Substitutions in a minibinder against a DUF1905 domain-containing protein

The target is a DUF1905 domain-containing protein from Micrococcales.

Target sequence: MSVTFTTALDTAPGAIGITVPEDAMAQLGPAKRYPVIVTIAGYTYRNSVSWYKGAFRIAFSSEHEKASGVTRGDEVEVTLEIDDAPRVVEIPDALREQLTAAGVLEKFLALSYSKQRSFVDPWVAAKTDATREKNLAKMVEAAS

Starting binder sequence: GFSEAELKLIADLRAAAKEIWNEVRYEFDNPEEVAANFRALFLELAEKRGETDEKKIEKVFFAFLREFRRAQREEEAAQ

All structures and binding effects described here are computed predictions; none has been measured.

Design 1. Are phenylalanine in place of Leu43 and aspartate in place of Glu58 predicted to weaken or strengthen the starting binder's hold on the target?

Prediction: They strengthen it greatly. On helix 2, Leu43 rests against target Tyr52, whereas the larger phenylalanine also reaches target Lys53. On helix 3, Asp58 makes a salt bridge to that lysine, where Glu58 has no steady partner. Either substitution may account for the gain, which comes despite binder Tyr26 losing contact with target Asp121. This design becomes the template, the best so far and the basis for comparison.

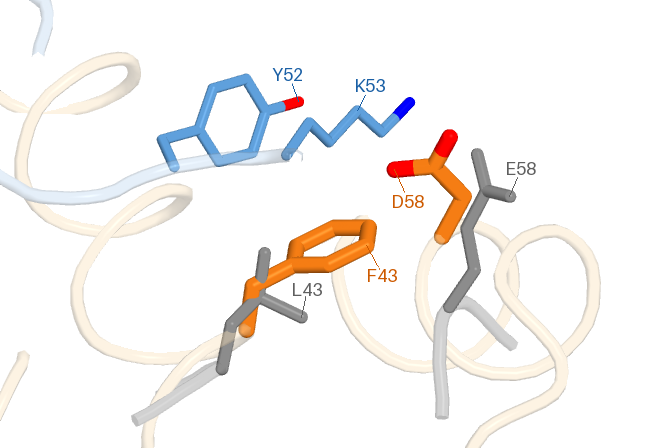
Phenylalanine in place of Leu43 and aspartate in place of Glu58, old side chains gray and new ones orange, with target Tyr52 and Lys53 in blue. In every panel, a dashed line is a polar contact in that particular model; some don't hold up in repeat predictions, and the text doesn't count them.

Design 2. Is binding expected to be favoured or disfavoured by glutamate in place of Tyr26 and aspartate in place of Ala77?

Prediction: Strongly disfavoured, and no reliable complex emerges. In the template, Tyr26 on helix 1 lies against target Ser114, Arg117 and Ser118, while Ala77 on helix 3 makes no lasting contact. Trading the aromatic ring for a charge is therefore the likelier cause.

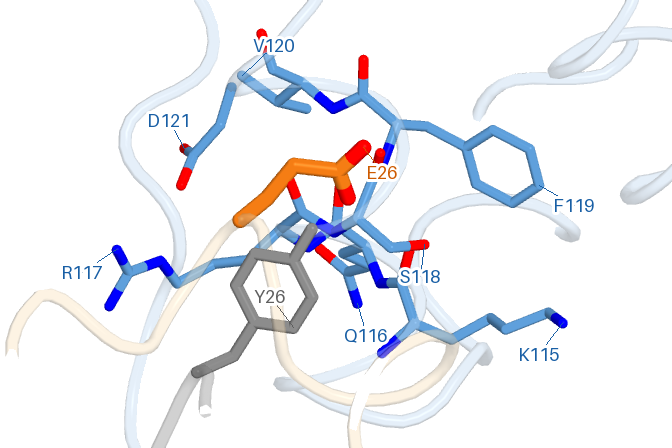
Glutamate in place of Tyr26, overlaid on the template's pose, with target Arg117, Ser118 and Asp121.

Design 3. Is the variant with glutamine in place of Glu33 and valine in place of Ala36 predicted to be the better binder?

Prediction: No, much worse, and it docks differently. Both positions are on helix 2. Glu33 hydrogen-bonds to target Asn47, Ser61 and His64; Gln33 instead bonds to the target backbone at Ala15, Ile16 and Phe60. Ala36 only grazes target Ala59, whereas Val36 meets target Ile16, Tyr52 and Arg57. The lost charge or added bulk may upset the original fit.

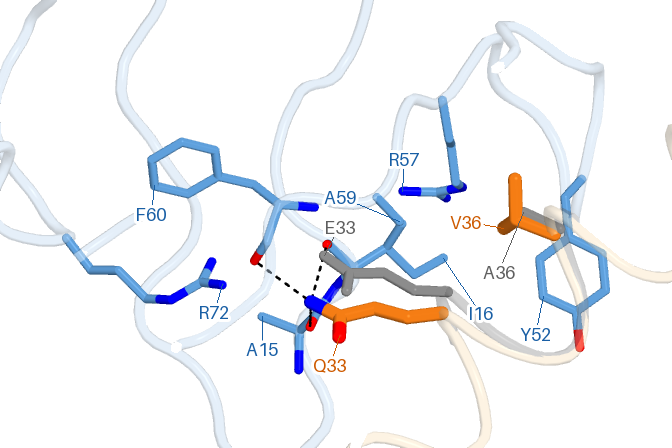
Glutamine in place of Glu33 and valine in place of Ala36, the template overlaid on the new pose, with target Ala15, Ile16, Tyr52, Arg57 and Phe60.

Design 4. With glutamine in place of Glu23 and lysine in place of Leu41, is the variant expected to bind worse?

Prediction: Yes, far worse, with no dependable placement on the target. In the template, Glu23 on helix 1 hydrogen-bonds to target Ser114, and Leu41 on helix 2 leans on target Arg33. Lysine could repel that arginine, though the two substitutions are not separated here.

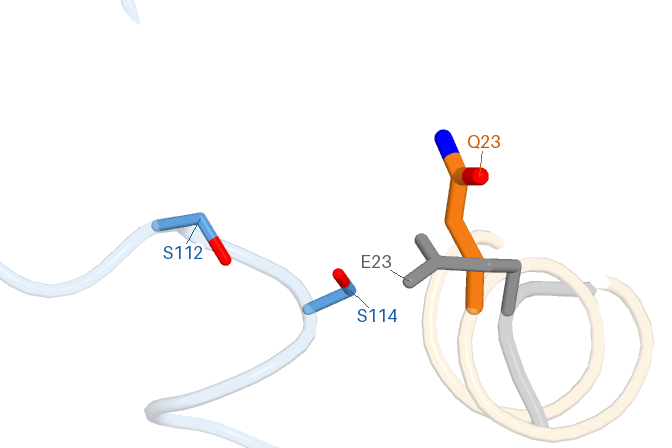
Glutamine in place of Glu23, with target Ser112 and Ser114.

Design 5. Is a variant with leucine in place of Asn30 and isoleucine in place of Ala40 modelled to bind less or more avidly than the template?

Prediction: More avidly. In the binder's loop, Leu30 exchanges a hydrogen bond to target Glu63 for packing against Glu63 and His64. On helix 2, Ala40 touches only target Tyr52, while Ile40 adds Ile16 and Ser50. The extra nonpolar packing seems to outweigh losing the contacts of binder Glu33 with target Ser61 and binder Asp58 with target Lys53. Both substitutions enter the template.

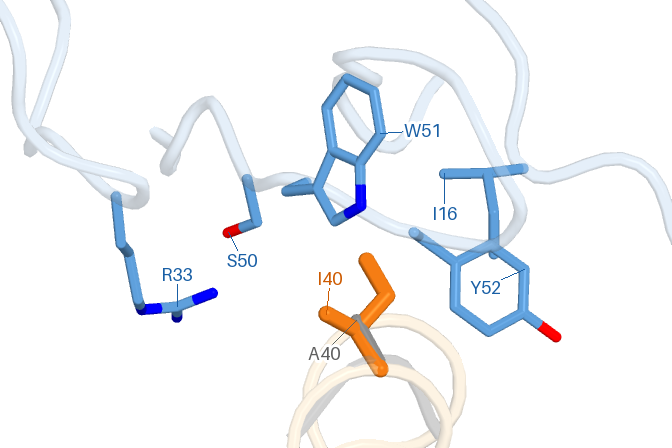
Isoleucine in place of Ala40, with target Ile16, Ser50 and Tyr52.

Design 6. What is the computed verdict on threonine in place of Tyr26 and tyrosine in place of Phe28: tighter, looser or the same binding?

Prediction: Much looser. Thr26 keeps target Arg117 and Ser118 but loses Ser114. In the loop, Tyr28 retains phenylalanine's contact with target Asn47 and adds a hydrogen bond to Ser48. Elsewhere, binder Glu23, Asn37 and Gln79 lose interactions with target Ser114, Arg33 and Pro122, respectively, suggesting a poorer fit across the interface.

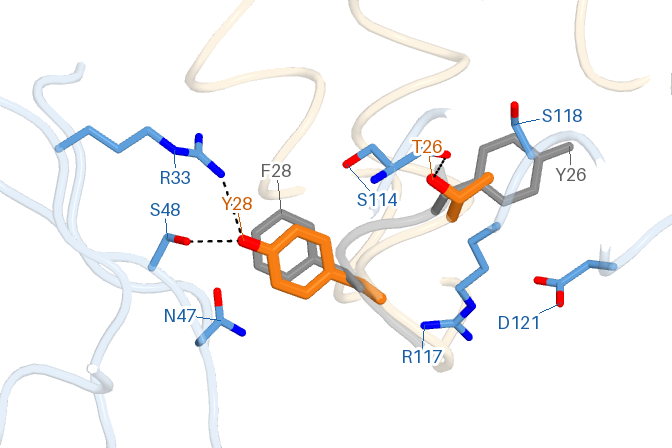
Threonine in place of Tyr26 and tyrosine in place of Phe28, with target Asn47, Ser48, Ser114, Arg117 and Ser118.

Design 7. Do alanine in place of Tyr26 and leucine in place of Phe43 weaken or strengthen predicted binding?

Prediction: They weaken it sharply, leaving the binder's position uncertain. Gone are the ring against target Ser114, Arg117 and Ser118 and the ring against target Tyr52 and Lys53. Since the starting binder docks with Leu43, the alanine probably contributes.

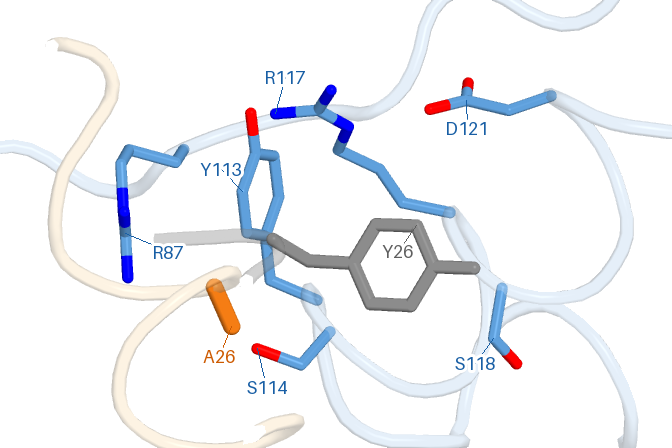
Alanine in place of Tyr26, overlaid on the template's pose, with target Ser114, Arg117 and Ser118.

Design 8. Do phenylalanine in place of Tyr26 and alanine in place of Phe43 favour or disfavour modelled binding?

Prediction: They disfavour it. Phe26 preserves tyrosine's packing, though the backbone hydrogen bond to target Arg117 disappears. Ala43 still touches target Tyr52 but not Lys53, and binder Arg39 stops packing against Tyr52. Keeping a ring at position 26 may be why this setback is milder than the others involving Tyr26.

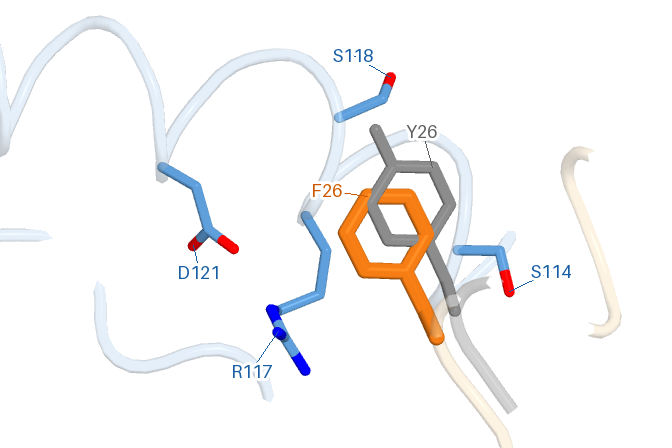
Phenylalanine in place of Tyr26, with target Ser114, Arg117, Ser118 and Asp121.

Design 9. Are glycine in place of Glu32 and aspartate in place of Glu54 predicted to make a better binder?

Prediction: No, a comparable one. On helix 2, Glu32 contacts target Ser61 and hydrogen-bonds to Ser62; Gly32 instead bonds through its backbone to target Glu63. On helix 3, Asp54 turns a glancing contact with target Lys53 into a salt bridge. Binder Glu27 and Asp29 gain interactions with target Arg87 and Arg117, while binder Glu33 and Asn37 lose hydrogen bonds to target Asn47 and Arg33. Gains and losses appear to cancel, and the template stays unchanged.

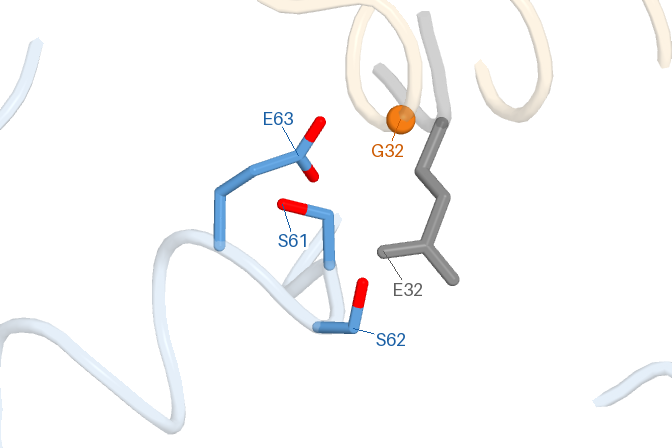
Glycine in place of Glu32, with target Ser61, Ser62 and Glu63.

Design 10. Is binding expected to be worse with lysine in place of Glu32, glycine in place of Ala36 and methionine in place of Phe43?

Prediction: Yes, far worse, without a well-defined complex. Lysine cannot accept hydrogen bonds from target Ser62 through its side chain as glutamate can, and methionine offers target Tyr52 and Lys53 no ring. Ala36 only brushes target Ile16 and Ala59, but glycine may loosen helix 2. Any of these could contribute.

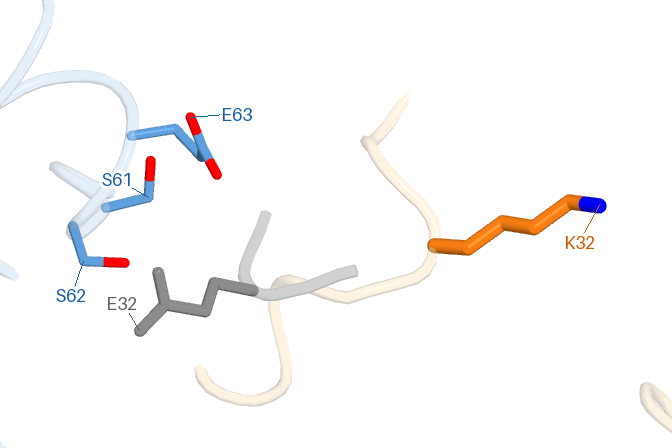
Lysine in place of Glu32, overlaid on the template's pose, with target Ser61, Ser62 and Glu63.

Design 11. Given glutamine in place of Glu23, aspartate in place of Glu27 and aspartate in place of Glu33, is the variant predicted to bind less or more avidly?

Prediction: More avidly. Gln23 gives up the hydrogen bond to target Ser114 and scarcely meets it. Asp27, on helix 1, keeps the salt bridge to target Arg87. Asp33 keeps the hydrogen bonds to target Asn47 and His64 but no longer packs against the histidine. No new contact explains the gain; perhaps the shorter acids sacrifice less flexibility on binding. All three substitutions join the template.

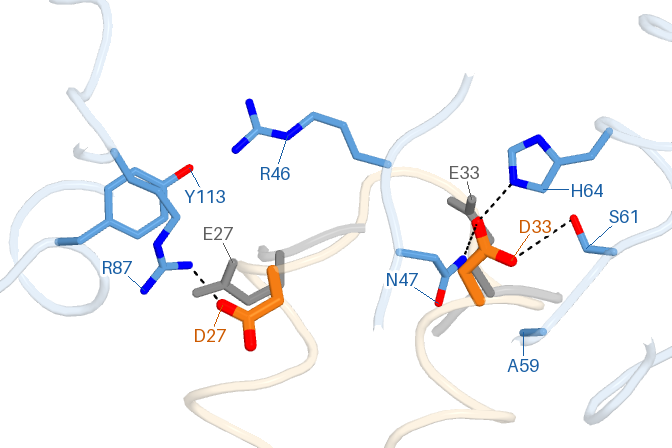
Aspartate in place of both Glu33 and Glu27, with target Asn47, His64 and Arg87.

Design 12. Is modelled binding tighter, looser or the same with valine in place of Ile40, phenylalanine in place of Leu41 and leucine in place of Phe43?

Prediction: Much looser. Val40 and Leu43 both keep target Tyr52, but lose target Ser50 and Lys53, respectively. Phe41 sits against target Arg33 as leucine does, finding no new partner. Thinner packing around Tyr52 is a plausible cause, although the bulkier Phe41 may share the cost.

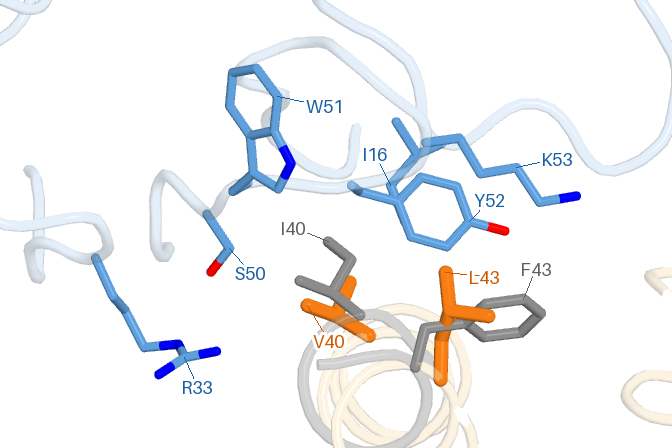
Valine in place of Ile40 and leucine in place of Phe43, with target Ser50, Tyr52 and Lys53.

Design 13. Do arginine in place of Glu32, isoleucine in place of Leu41 and asparagine in place of Phe43 weaken or strengthen computed binding?

Prediction: They weaken it greatly, and no trustworthy docking results. Arginine reverses the charge facing target Ser62, isoleucine changes the shape presented to target Arg33, and asparagine replaces the ring beside target Tyr52 and Lys53 with a small polar group. Their individual effects cannot be distinguished.

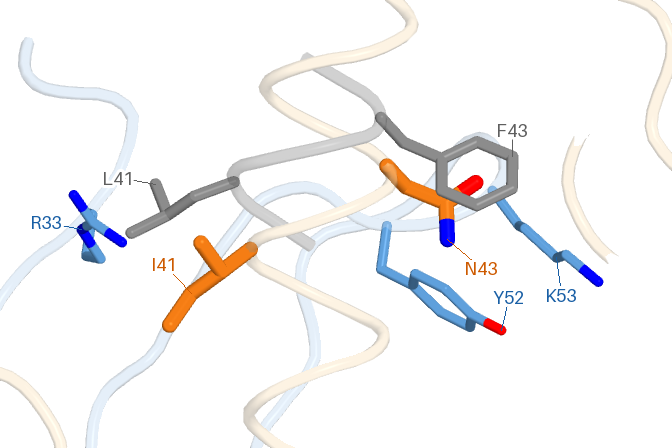
Asparagine in place of Phe43 and isoleucine in place of Leu41, with target Arg33, Tyr52 and Lys53.

Design 14. Are glutamate in place of Asp33, alanine in place of Ile40 and proline in place of Glu54 expected to favour or disfavour binding?

Prediction: They disfavour it heavily, leaving the complex unresolved. In the template, Asp33 bonds to target Asn47 and His64, Ile40 covers target Ser50 and Tyr52, and Glu54 hardly reaches target Lys53. Earlier designs dock with both Glu33 and Ala40, so proline may add to the cost of these reversions by distorting helix 3.

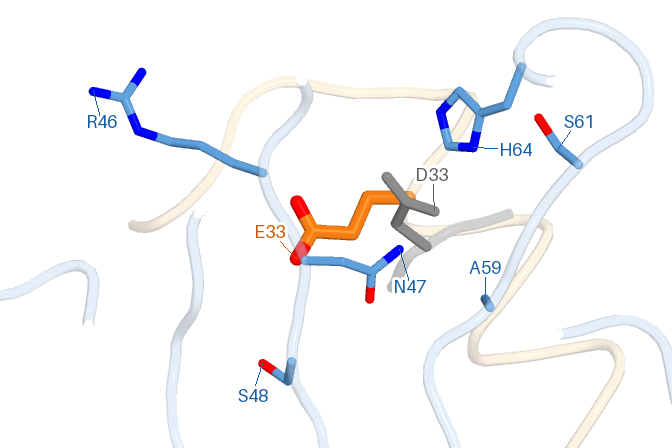
Glutamate in place of Asp33, with target Asn47, Ser61 and His64.

Design 15. Is the variant with aspartate in place of Asn37 and alanine in place of Glu44 predicted to be the better binder?

Prediction: No, far worse, with no convincing bound arrangement. On the template's helix 2, Asn37 hydrogen-bonds to target Arg33 and Asn47, while Glu44 has no consistent partner. An aspartate side chain cannot donate a hydrogen bond as the amide can, and it adds a charge one turn from binder Asp33. That may outweigh any attraction to the arginine, though Ala44 is not ruled out.

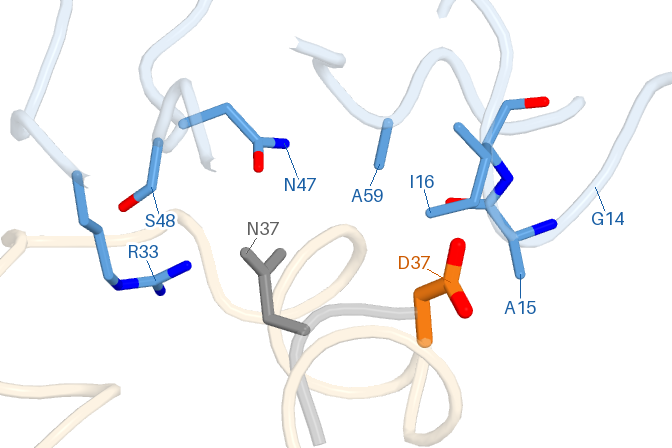
Aspartate in place of Asn37, overlaid on the template's pose, with target Ile16, Arg33 and Asn47.

Design 16. With serine in place of Asp33 and glutamate in place of Phe43, is the variant expected to bind worse?

Prediction: Yes, much worse, and the binder cannot be placed reliably. Serine may be too short to link target Asn47 and His64 as aspartate does. Glutamate could in principle pair with target Lys53, but forfeits the aromatic packing against it and Tyr52. Either loss could matter.

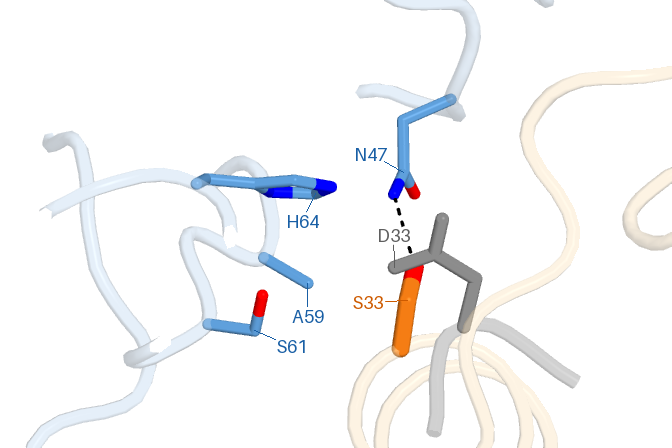
Serine in place of Asp33, with target Asn47, Ala59, Ser61 and His64.

The best overall is design 11, which has a confidently modelled interface and is predicted to bind far better than the starting binder. It carries forward Gln23, Asp27, Leu30, Asp33, Ile40, Phe43 and Asp58.

Final binder sequence: GFSEAELKLIADLRAAAKEIWNQVRYDFDLPEDVAANFRILFFELAEKRGETDEKKIDKVFFAFLREFRRAQREEEAAQ

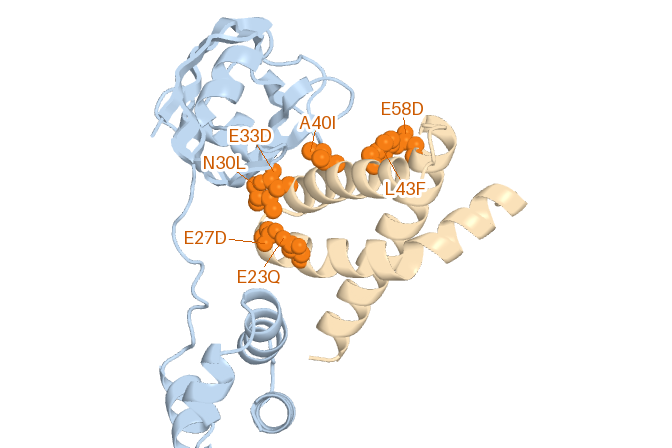
The whole final complex, target pale blue and binder pale orange, with side chains that differ from the start as orange spheres.

Because substitutions always come in groups here, the preference at each position is an inference. The predictions favour aromatic rings at two binder sites: Tyr26 against target Ser114, Arg117 and Ser118, and Phe43 against target Tyr52 and Lys53. They also favour sizeable aliphatic side chains, with Ile40 on target Ser50 and Tyr52, Leu30 on target Glu63 and His64, and Leu41 on target Arg33.

Among polar groups, they favour short acids at binder position 27, facing target Arg87, and position 33, facing target Asn47 and His64, plus a neutral amide at 37 for target Arg33 and Asn47. Binder Glu32 suits target Ser62, although glycine is tolerated alongside Asp54. Binder Phe28, Arg39 and Gln79 complete the interface, with little or no evidence on alternatives.

The predictions argue against nonaromatic residues at binder positions 26 and 43, positive charges at 32 and 41, a smaller side chain at 40, a neutral one at 33, an acid at 37, valine or glycine at 36, and proline at 54.